Nanobody variants against Sistotremastrum replication factor A protein 3

The starting design is a 119-residue nanobody that sits against replication factor A protein 3 from Sistotremastrum, using CDR2, CDR3 and part of its framework. All structures and binding outcomes here are computational predictions, and none comes from an assay.

Target sequence: MAQIEDVRINGKMMGEYVGKIARMVGKVNRVVDRSAVFTTSDGMTISVTLLPDAKITDTIVEFVGQVVNDTTLKMLAVYNMGDDEDLLSVVDQTVELIHKPQFSNMFY

Starting nanobody: QVKLQESGGGLVQPGGSLRLSCASSVPVSGADLMGWYRQAPGKQRELVAGIFGNGGIYYADSVKGRFTISRDDAKNTVFLQMNSLTTEDTAVYYCNALIFSGNRLSLYWGQGTQVTVSS

Here is the predicted structure of the unmutated complex.
């Protein structure tokens, strides 16, 4: 269980992780009917199914959740990360690097 | 709290060299990634070079063969040697530390150092 919580992905990787738990940093655009419209670090728009007591106070968050399909994440936890949208490109470049074969054994 | 301080920027002619330094308040070998980013006017901040905690090194294609990243663990300092500079390398250069702490990702930035390549 702990190893699954350390896997950070971006939007284009979601299809490879269907049924698994992943961490995704992105921007919350709006919350509608217990769902968040969420822009992933690589710029894809997805839906995050929220827990009833989700506390989203910042524009940039990290969701931990189960990947339902390539456009939907089911929330398990959320961590507020501020409002600086420039963080997304930095995080995405980092996610892409940690998934490269020469570096992947350092992170998961 | 992590503090990063860049130095070594300045004005240089095309074809010239500069060496940037980043002093860290924490052991540089303890960060999962130490990196140099740059931001030119009107552009997004881009990763130029990075050094991982295990010593693995990344370079952006635009700087391969011209830039060298290194670290001195005893001095808690990361360096970026920049050779064969062109006007396209003009930017503010930022040192960055990425640290995974439990279930959280933490990014720390220096204040930046200006590099200007102009005749």
């Amino acid at each position: 269980m702990a190893q699954i919580e350390d896997v950070r992905i971006n939007g284009k990787m979601m299809g490879e992780y269907v049924g698994k738990i992943a961490r995704m940093v992105g921007k919350v655009n709006r919350v509608v009917d217990r769902s968040a419209v969420f822009t992933t670090s690589d710029g894809m728009t997805i839906s995050v199914t929220l827990l009833p007591d989700a506390k989203i106070t910042d524009t940039i968050v990290e969701f931990v959740g189960q990947v339902v399909n390539d456009t939907t994440l089911k929330m398990l936890a959320v961590y507020n990360m501020g409002d600086d949208e420039d963080l997304l490109s930095v995080v995405d470049q980092t996610v892409e690097l940690i998934h490269k074969p020469q570096f992947s054994n350092m992170f998961y | 709290q992590v503090k990063l301080q860049e130095s070594g920027g300045g004005l240089v002619q095309p074809g010239g060299s500069l060496r940037l330094s980043c002093a860290s308040s924490v052991p540089v070998s303890g960060a999962d990634l130490m990196g140099w980013y740059r931001q030119a006017p009107g552009k997004q901040r881009e990763l130029v070079a990075g050094i991982f905690g295990n010593g693995g090194i990344y370079y952006a294609d635009s700087v391969k063969g011209r830039f060298t990243i290194s670290r001195d663990d005893a001095k808690n300092t990361v360096f970026l040697q920049m050779n064969s500079l062109t006007t396209e390398d003009t930017a503010v250069y930022y040192c960055n530390a990425l640290i995974f702490s439990g279930n959280r990702l933490s990014l720390y930035w220096g204040q930046g150092t200006q590099v200007t390549v102009s005749s």

Numbering is sequential along each chain and follows no antibody scheme. In CDR2, F52, N54 and Y58 cover a hydrophobic patch formed by target L97, F103, M106 and F107. Framework Y37, R45, L47 and W109, with CDR3 L98 and L107, line the target helix at L87, V90, Q93 and T94. The middle of CDR3 reaches target R8, R23 and Y79. Each variant is made from, and compared with, the best design so far, called the incumbent.

1. G102S adds a side chain at a CDR3 position with no consistent target contact. Predicted binding is essentially unchanged, and the incumbent stays. S102 makes a backbone hydrogen bond to target R23, apparently for little net gain.

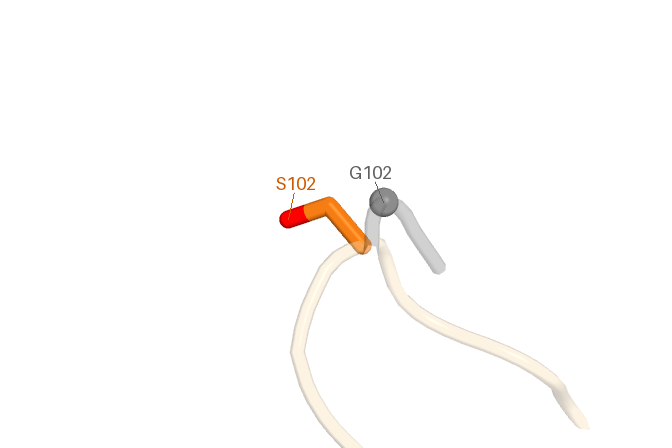
G102S, with no target residue near enough to draw; close-ups show the old side chain in gray, the new in orange and target residues in blue. Here and below, any dashes link polar atoms that lie close in one sampled model; the description keeps to bonds found in a majority of the models.

2. D32N alters a CDR1 residue that grazes target F107, while Y58R replaces the CDR2 tyrosine resting on target L97. Together they are expected to hurt. The variant cannot be placed reliably; a charge beside the leucine may be unfavorable, but the two effects cannot be separated.

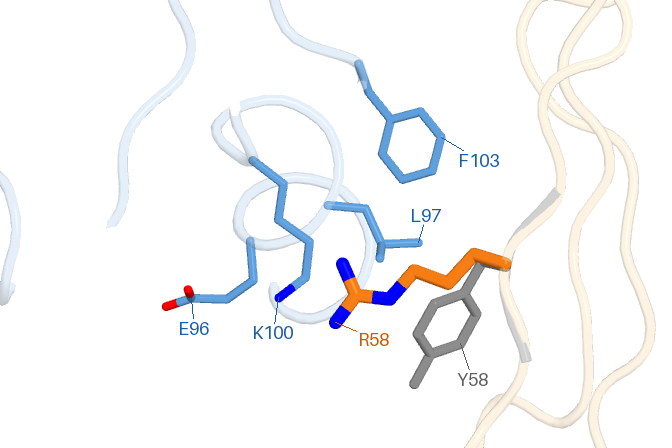
Y58R laid onto the incumbent's pose, with target E96, L97, K100 and F103.

3. N103G and L105F change CDR3, where the asparagine makes a backbone hydrogen bond to target R23 and the leucine lies against target R8. Expected affinity stays about level, so neither is kept. F105 still meets R8, and G103 makes its backbone bond to R8 instead, suggesting an even exchange.

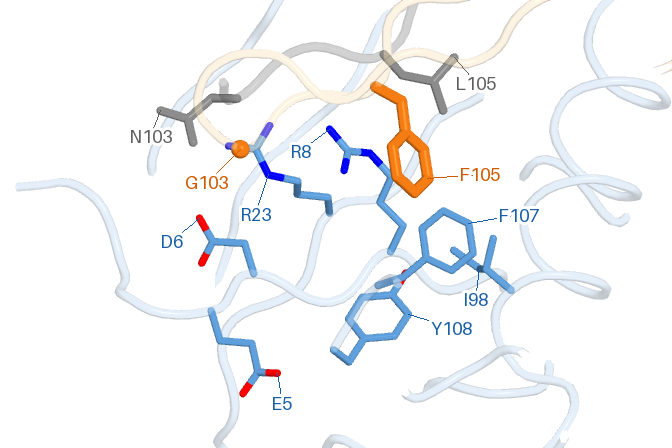
L105F and N103G, with target residues including R8, R23, I98 and F107.

4. Y58L puts an aliphatic side chain in place of the ring touching target L97. This is a poorer predicted binder. No dependable pose emerges, and hydrophobicity alone seems insufficient to replace the tyrosine.

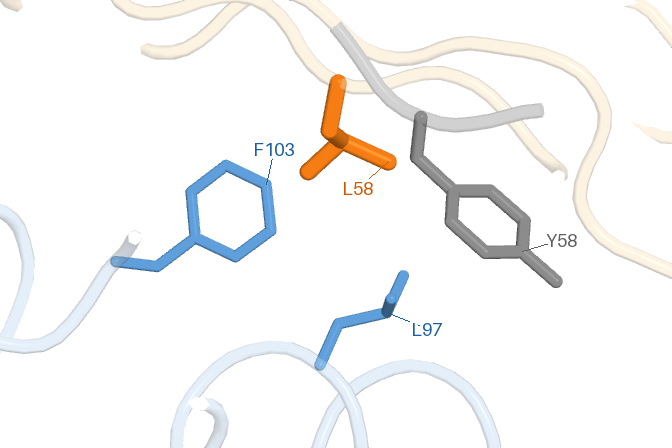
Y58L, with target L97 and F103.

5. N54W enlarges a CDR2 residue that contacts target M106. It is expected neither to help nor to hurt, and is not retained. W54 reaches target F103 as well as M106, binder Y37 hydrogen-bonds to target Q93, and binder L105 meets target V91. Losses may offset these gains: binder R45, F52 and F100 give up contacts with target Q93, M106 and F107, respectively.

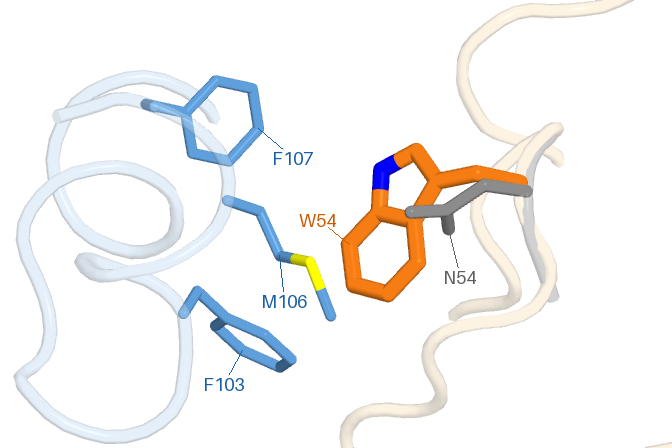
N54W, with the old binder laid onto the new pose beside target F103, M106 and F107.

6. I57R introduces a charge at a CDR2 position that only brushes target F103. Predicted affinity is about the same, and the incumbent stands. The arginine is just as peripheral, which probably explains the tolerance.

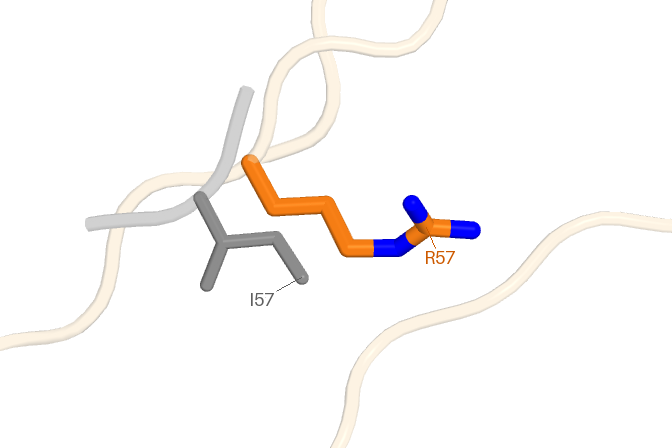
I57R, with no target residue close enough to show.

7. G56V changes a CDR2 glycine with no stable contact, and L107E changes a CDR3 leucine lying on target L87 and V90. The pair is expected to reduce affinity. The pose is uncertain; glutamate plausibly suits that nonpolar helix surface poorly, though the valine could also contribute.

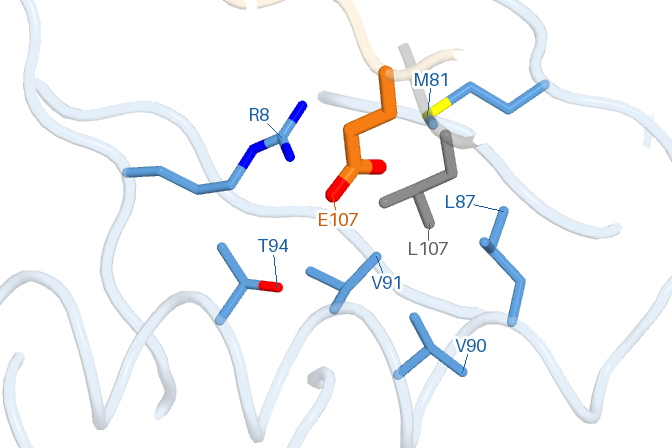
L107E, with target R8, M81, L87, V90, V91 and T94.

8. G56A adds a methyl group to the same glycine, and L105F replaces the leucine against target R8. This is a far better predicted binder and becomes the incumbent. A56 touches target F103 and M106, while F105 extends across target R8, V25 and V91. Both appear to fill nonpolar space. Neither can take sole credit, since G56A is never tried alone and L105F brings no gain when paired with N103G.

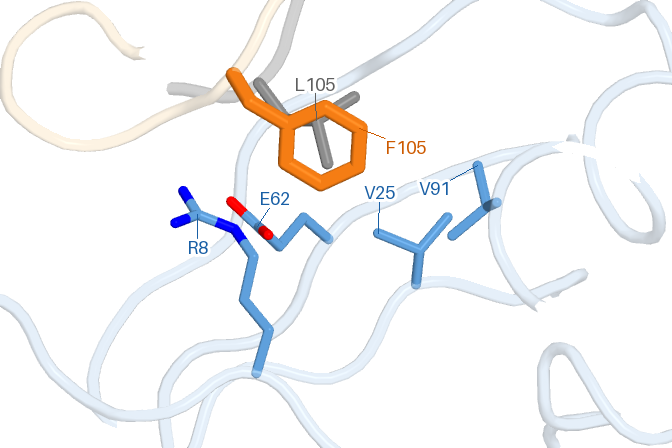
L105F, with target R8, V25, E62 and V91.

9. F52M replaces the CDR2 ring seated among target L97, F103, M106 and F107. The substitution is expected to hurt badly. No reliable pose results, and flexible methionine may fill this patch less well than a flat, rigid ring.

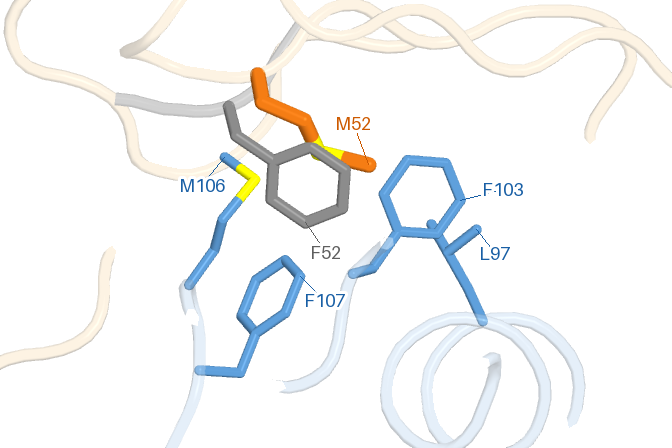
F52M, with target L97, F103, M106 and F107.

10. N54I makes the residue against target M106 nonpolar and beta-branched. It is expected to reduce affinity sharply. I54 keeps that contact, while binder Y37 gains a hydrogen bond to target T94 and binder N103 loses one to target R23. These changes do not readily explain so large a drop. Since tryptophan is tolerated in the starting design, branching near the backbone may matter more than size.

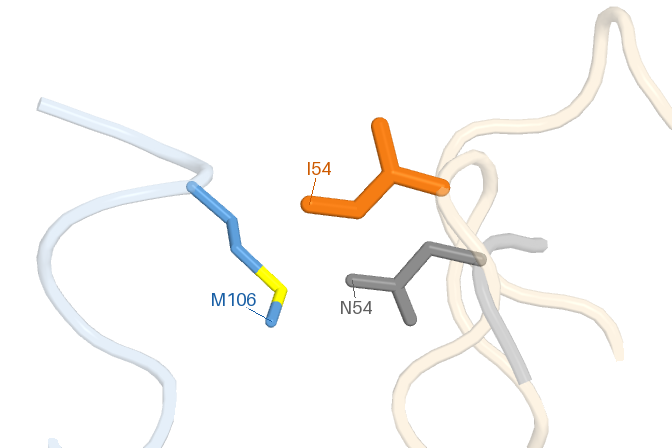
N54I, with target M106.

11. F52Y adds a hydroxyl to the ring in the hydrophobic patch, and R104Q neutralizes a CDR3 residue that skims target R8, R23 and E62. The result is a much poorer predicted binder. Its placement is unresolved, and this variant alone cannot show which substitution is responsible.

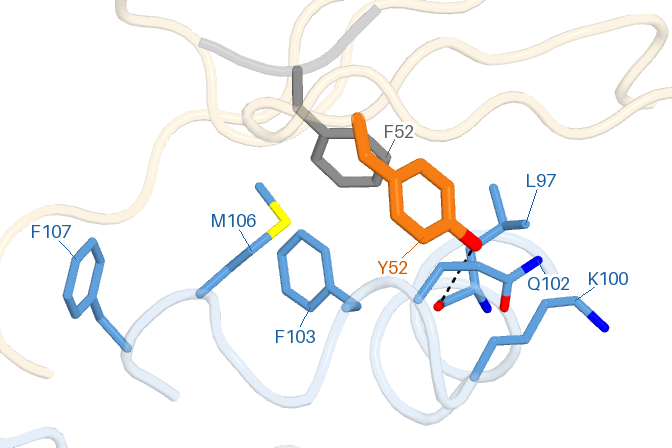
F52Y, with target L97, K100, Q102, F103, M106 and F107.

12. Y58E puts an acid in place of the tyrosine, which in the incumbent covers target L97 and F103. This is expected to hurt considerably. E58 keeps both contacts and forms a salt bridge with target K100, while binder R45 and L47 gain contacts with target S89 and L97, respectively. The contacts do not account for the loss, but together with Y58L the result suggests that the aromatic ring matters.

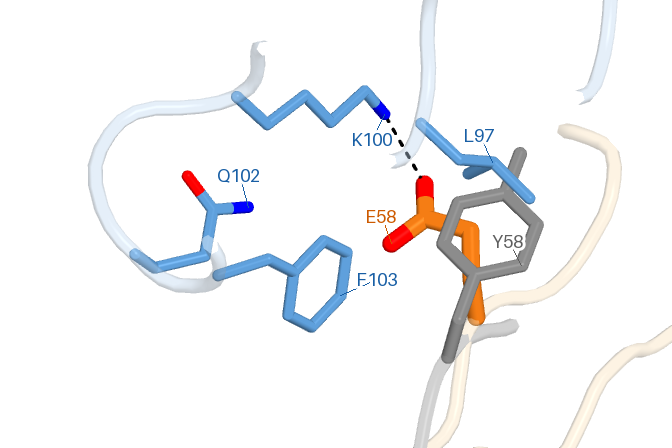
Y58E, with target L97, K100, Q102 and F103.

13. F52Y, now alone, modifies the ring contacting target L97, F103, M106 and F107. It is expected to reduce affinity greatly. The pose is again uncertain, and the hydroxyl suffices for a large loss without R104Q, perhaps because it crowds the patch or is buried without a partner.

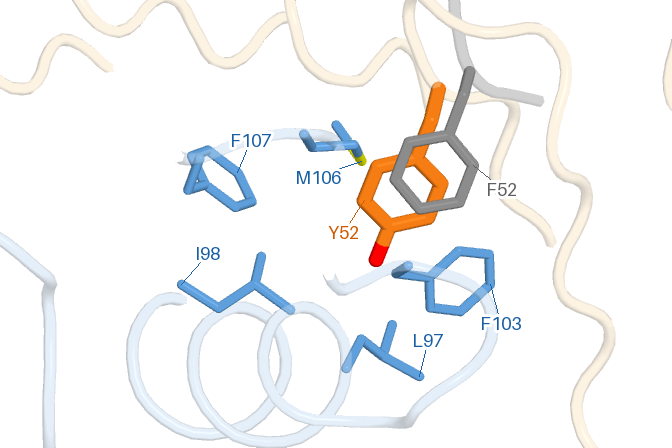
F52Y, with target L97, I98, F103, M106 and F107.

14. F52K exchanges the same ring for a long, charged side chain. The variant is a poorer predicted binder. K52 retains only target F103, although binder L33 picks up target L97 and binder Y58 reaches target K100. These new contacts may explain why the loss is milder than with methionine or tyrosine.

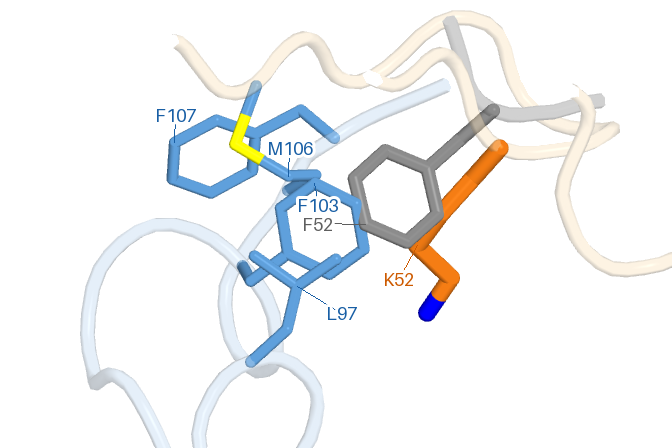
F52K, with target L97, F103, M106 and F107.

15. F105H places a smaller, polar ring where phenylalanine spans target R8, V25 and V91. It is expected to hurt substantially. No trustworthy pose is found; the valines probably favor a nonpolar partner such as phenylalanine or the original leucine.

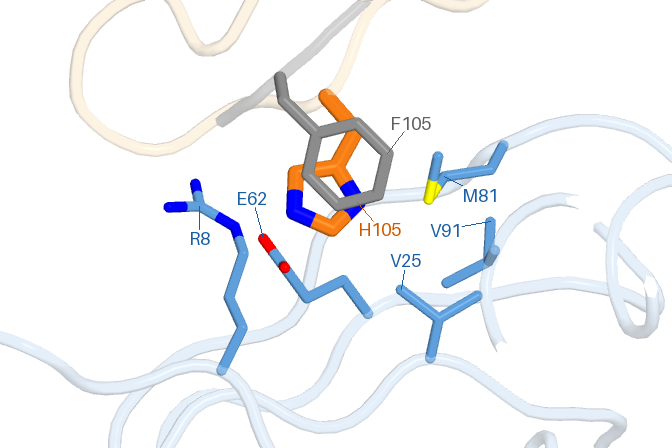
F105H, with target R8, V25, E62, M81 and V91.

16. N103A trims a CDR3 asparagine that now rests on target Y79 and makes both backbone and side-chain hydrogen bonds to target R23. The substitution is expected to enhance affinity and is carried forward. A103 keeps only the backbone bond, so the contacts do not explain the gain. Alanine may cost less to desolvate than asparagine while restraining the loop more than glycine.

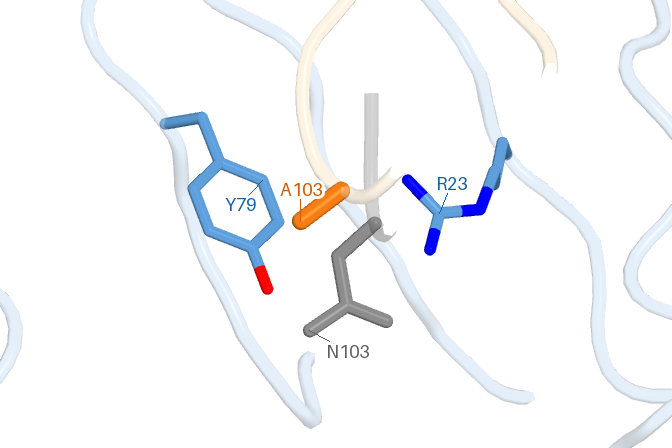
N103A, with target R23 and Y79.

17. L33F enlarges a CDR1 residue in marginal contact with target L97. This makes a far poorer predicted binder. With no settled pose the cause is unclear, though the ring could crowd neighboring binder residues.

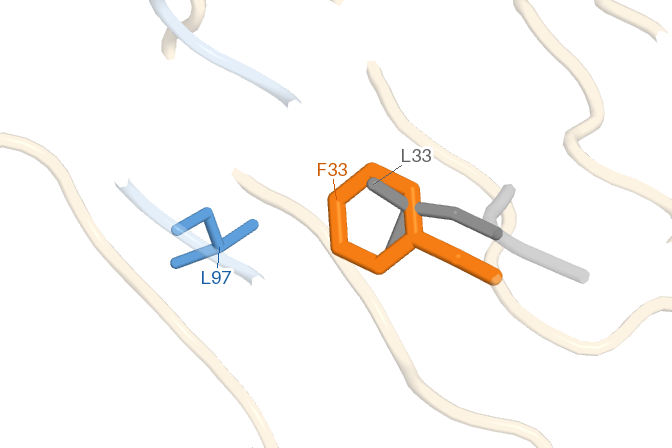
L33F, with target L97.

18. D32Y replaces a CDR1 aspartate that has no persistent contact in the incumbent. It is expected to help greatly, and the variant takes over as incumbent. The pose shifts, bringing binder Y32 and L33 against target T94. Binder Y37 leaves target V90 to touch and hydrogen-bond with Q93, while binder Q44 and R45 lose contacts with target S89 and Q93, respectively. The gain may come from this reseating as well as from the new ring.

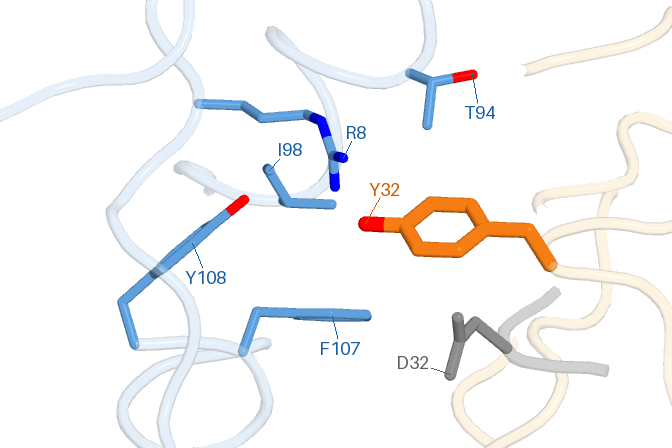
D32Y, with target R8, T94, I98, F107 and Y108.

The best design overall is variant 18, which carries D32Y, G56A, N103A and L105F. It is a far better predicted binder than the start, with a confidently modelled interface.

Final nanobody: QVKLQESGGGLVQPGGSLRLSCASSVPVSGAYLMGWYRQAPGKQRELVAGIFGNGAIYYADSVKGRFTISRDDAKNTVFLQMNSLTTEDTAVYYCNALIFSGARFSLYWGQGTQVTVSS

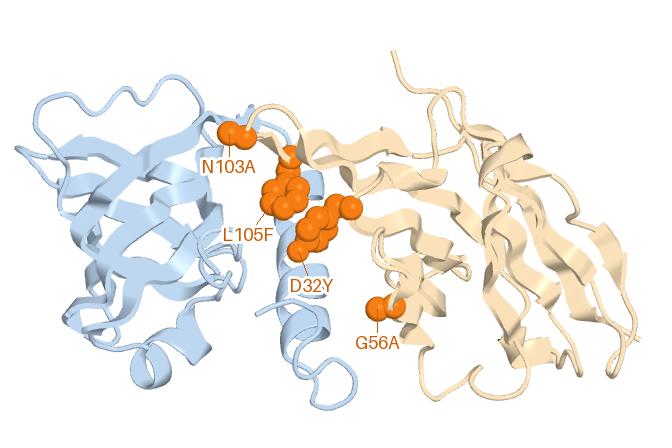
The final complex, with the target in pale blue, the binder in pale orange and side chains that differ from the start as orange spheres.

Against this target, the predictions favor closely fitted nonpolar packing. In CDR2, they favor phenylalanine at 52, which ends up against target T94, L97, I98 and F107, and tyrosine at 58, over target L97, K100 and F103. A small alanine at 56 fits beside target F103, M106 and F107, and asparagine at 54 hydrogen-bonds to the backbone of target M106.

In CDR3, the favored combination has alanine at 103 against target Y79, phenylalanine at 105 among target R8, V25, M81, L87 and V91, and leucine at 107 on the target helix. Along that helix, a CDR1 tyrosine at 32 joins binder L33 and L98 around target T94. The framework supplies polar contacts: Y37 hydrogen-bonds to target Q93, while R45 forms a salt bridge and W109 a hydrogen bond with target D86.

The predictions argue against replacing binder F52 or Y58, even with similar or hydrophobic residues, and against isoleucine at 54, phenylalanine at 33, histidine at 105 and the G56V and L107E pair. Extra polar contacts are an unreliable guide here, since predicted binding falls despite a new salt bridge at binder 58 and rises despite a lost hydrogen bond at binder 103.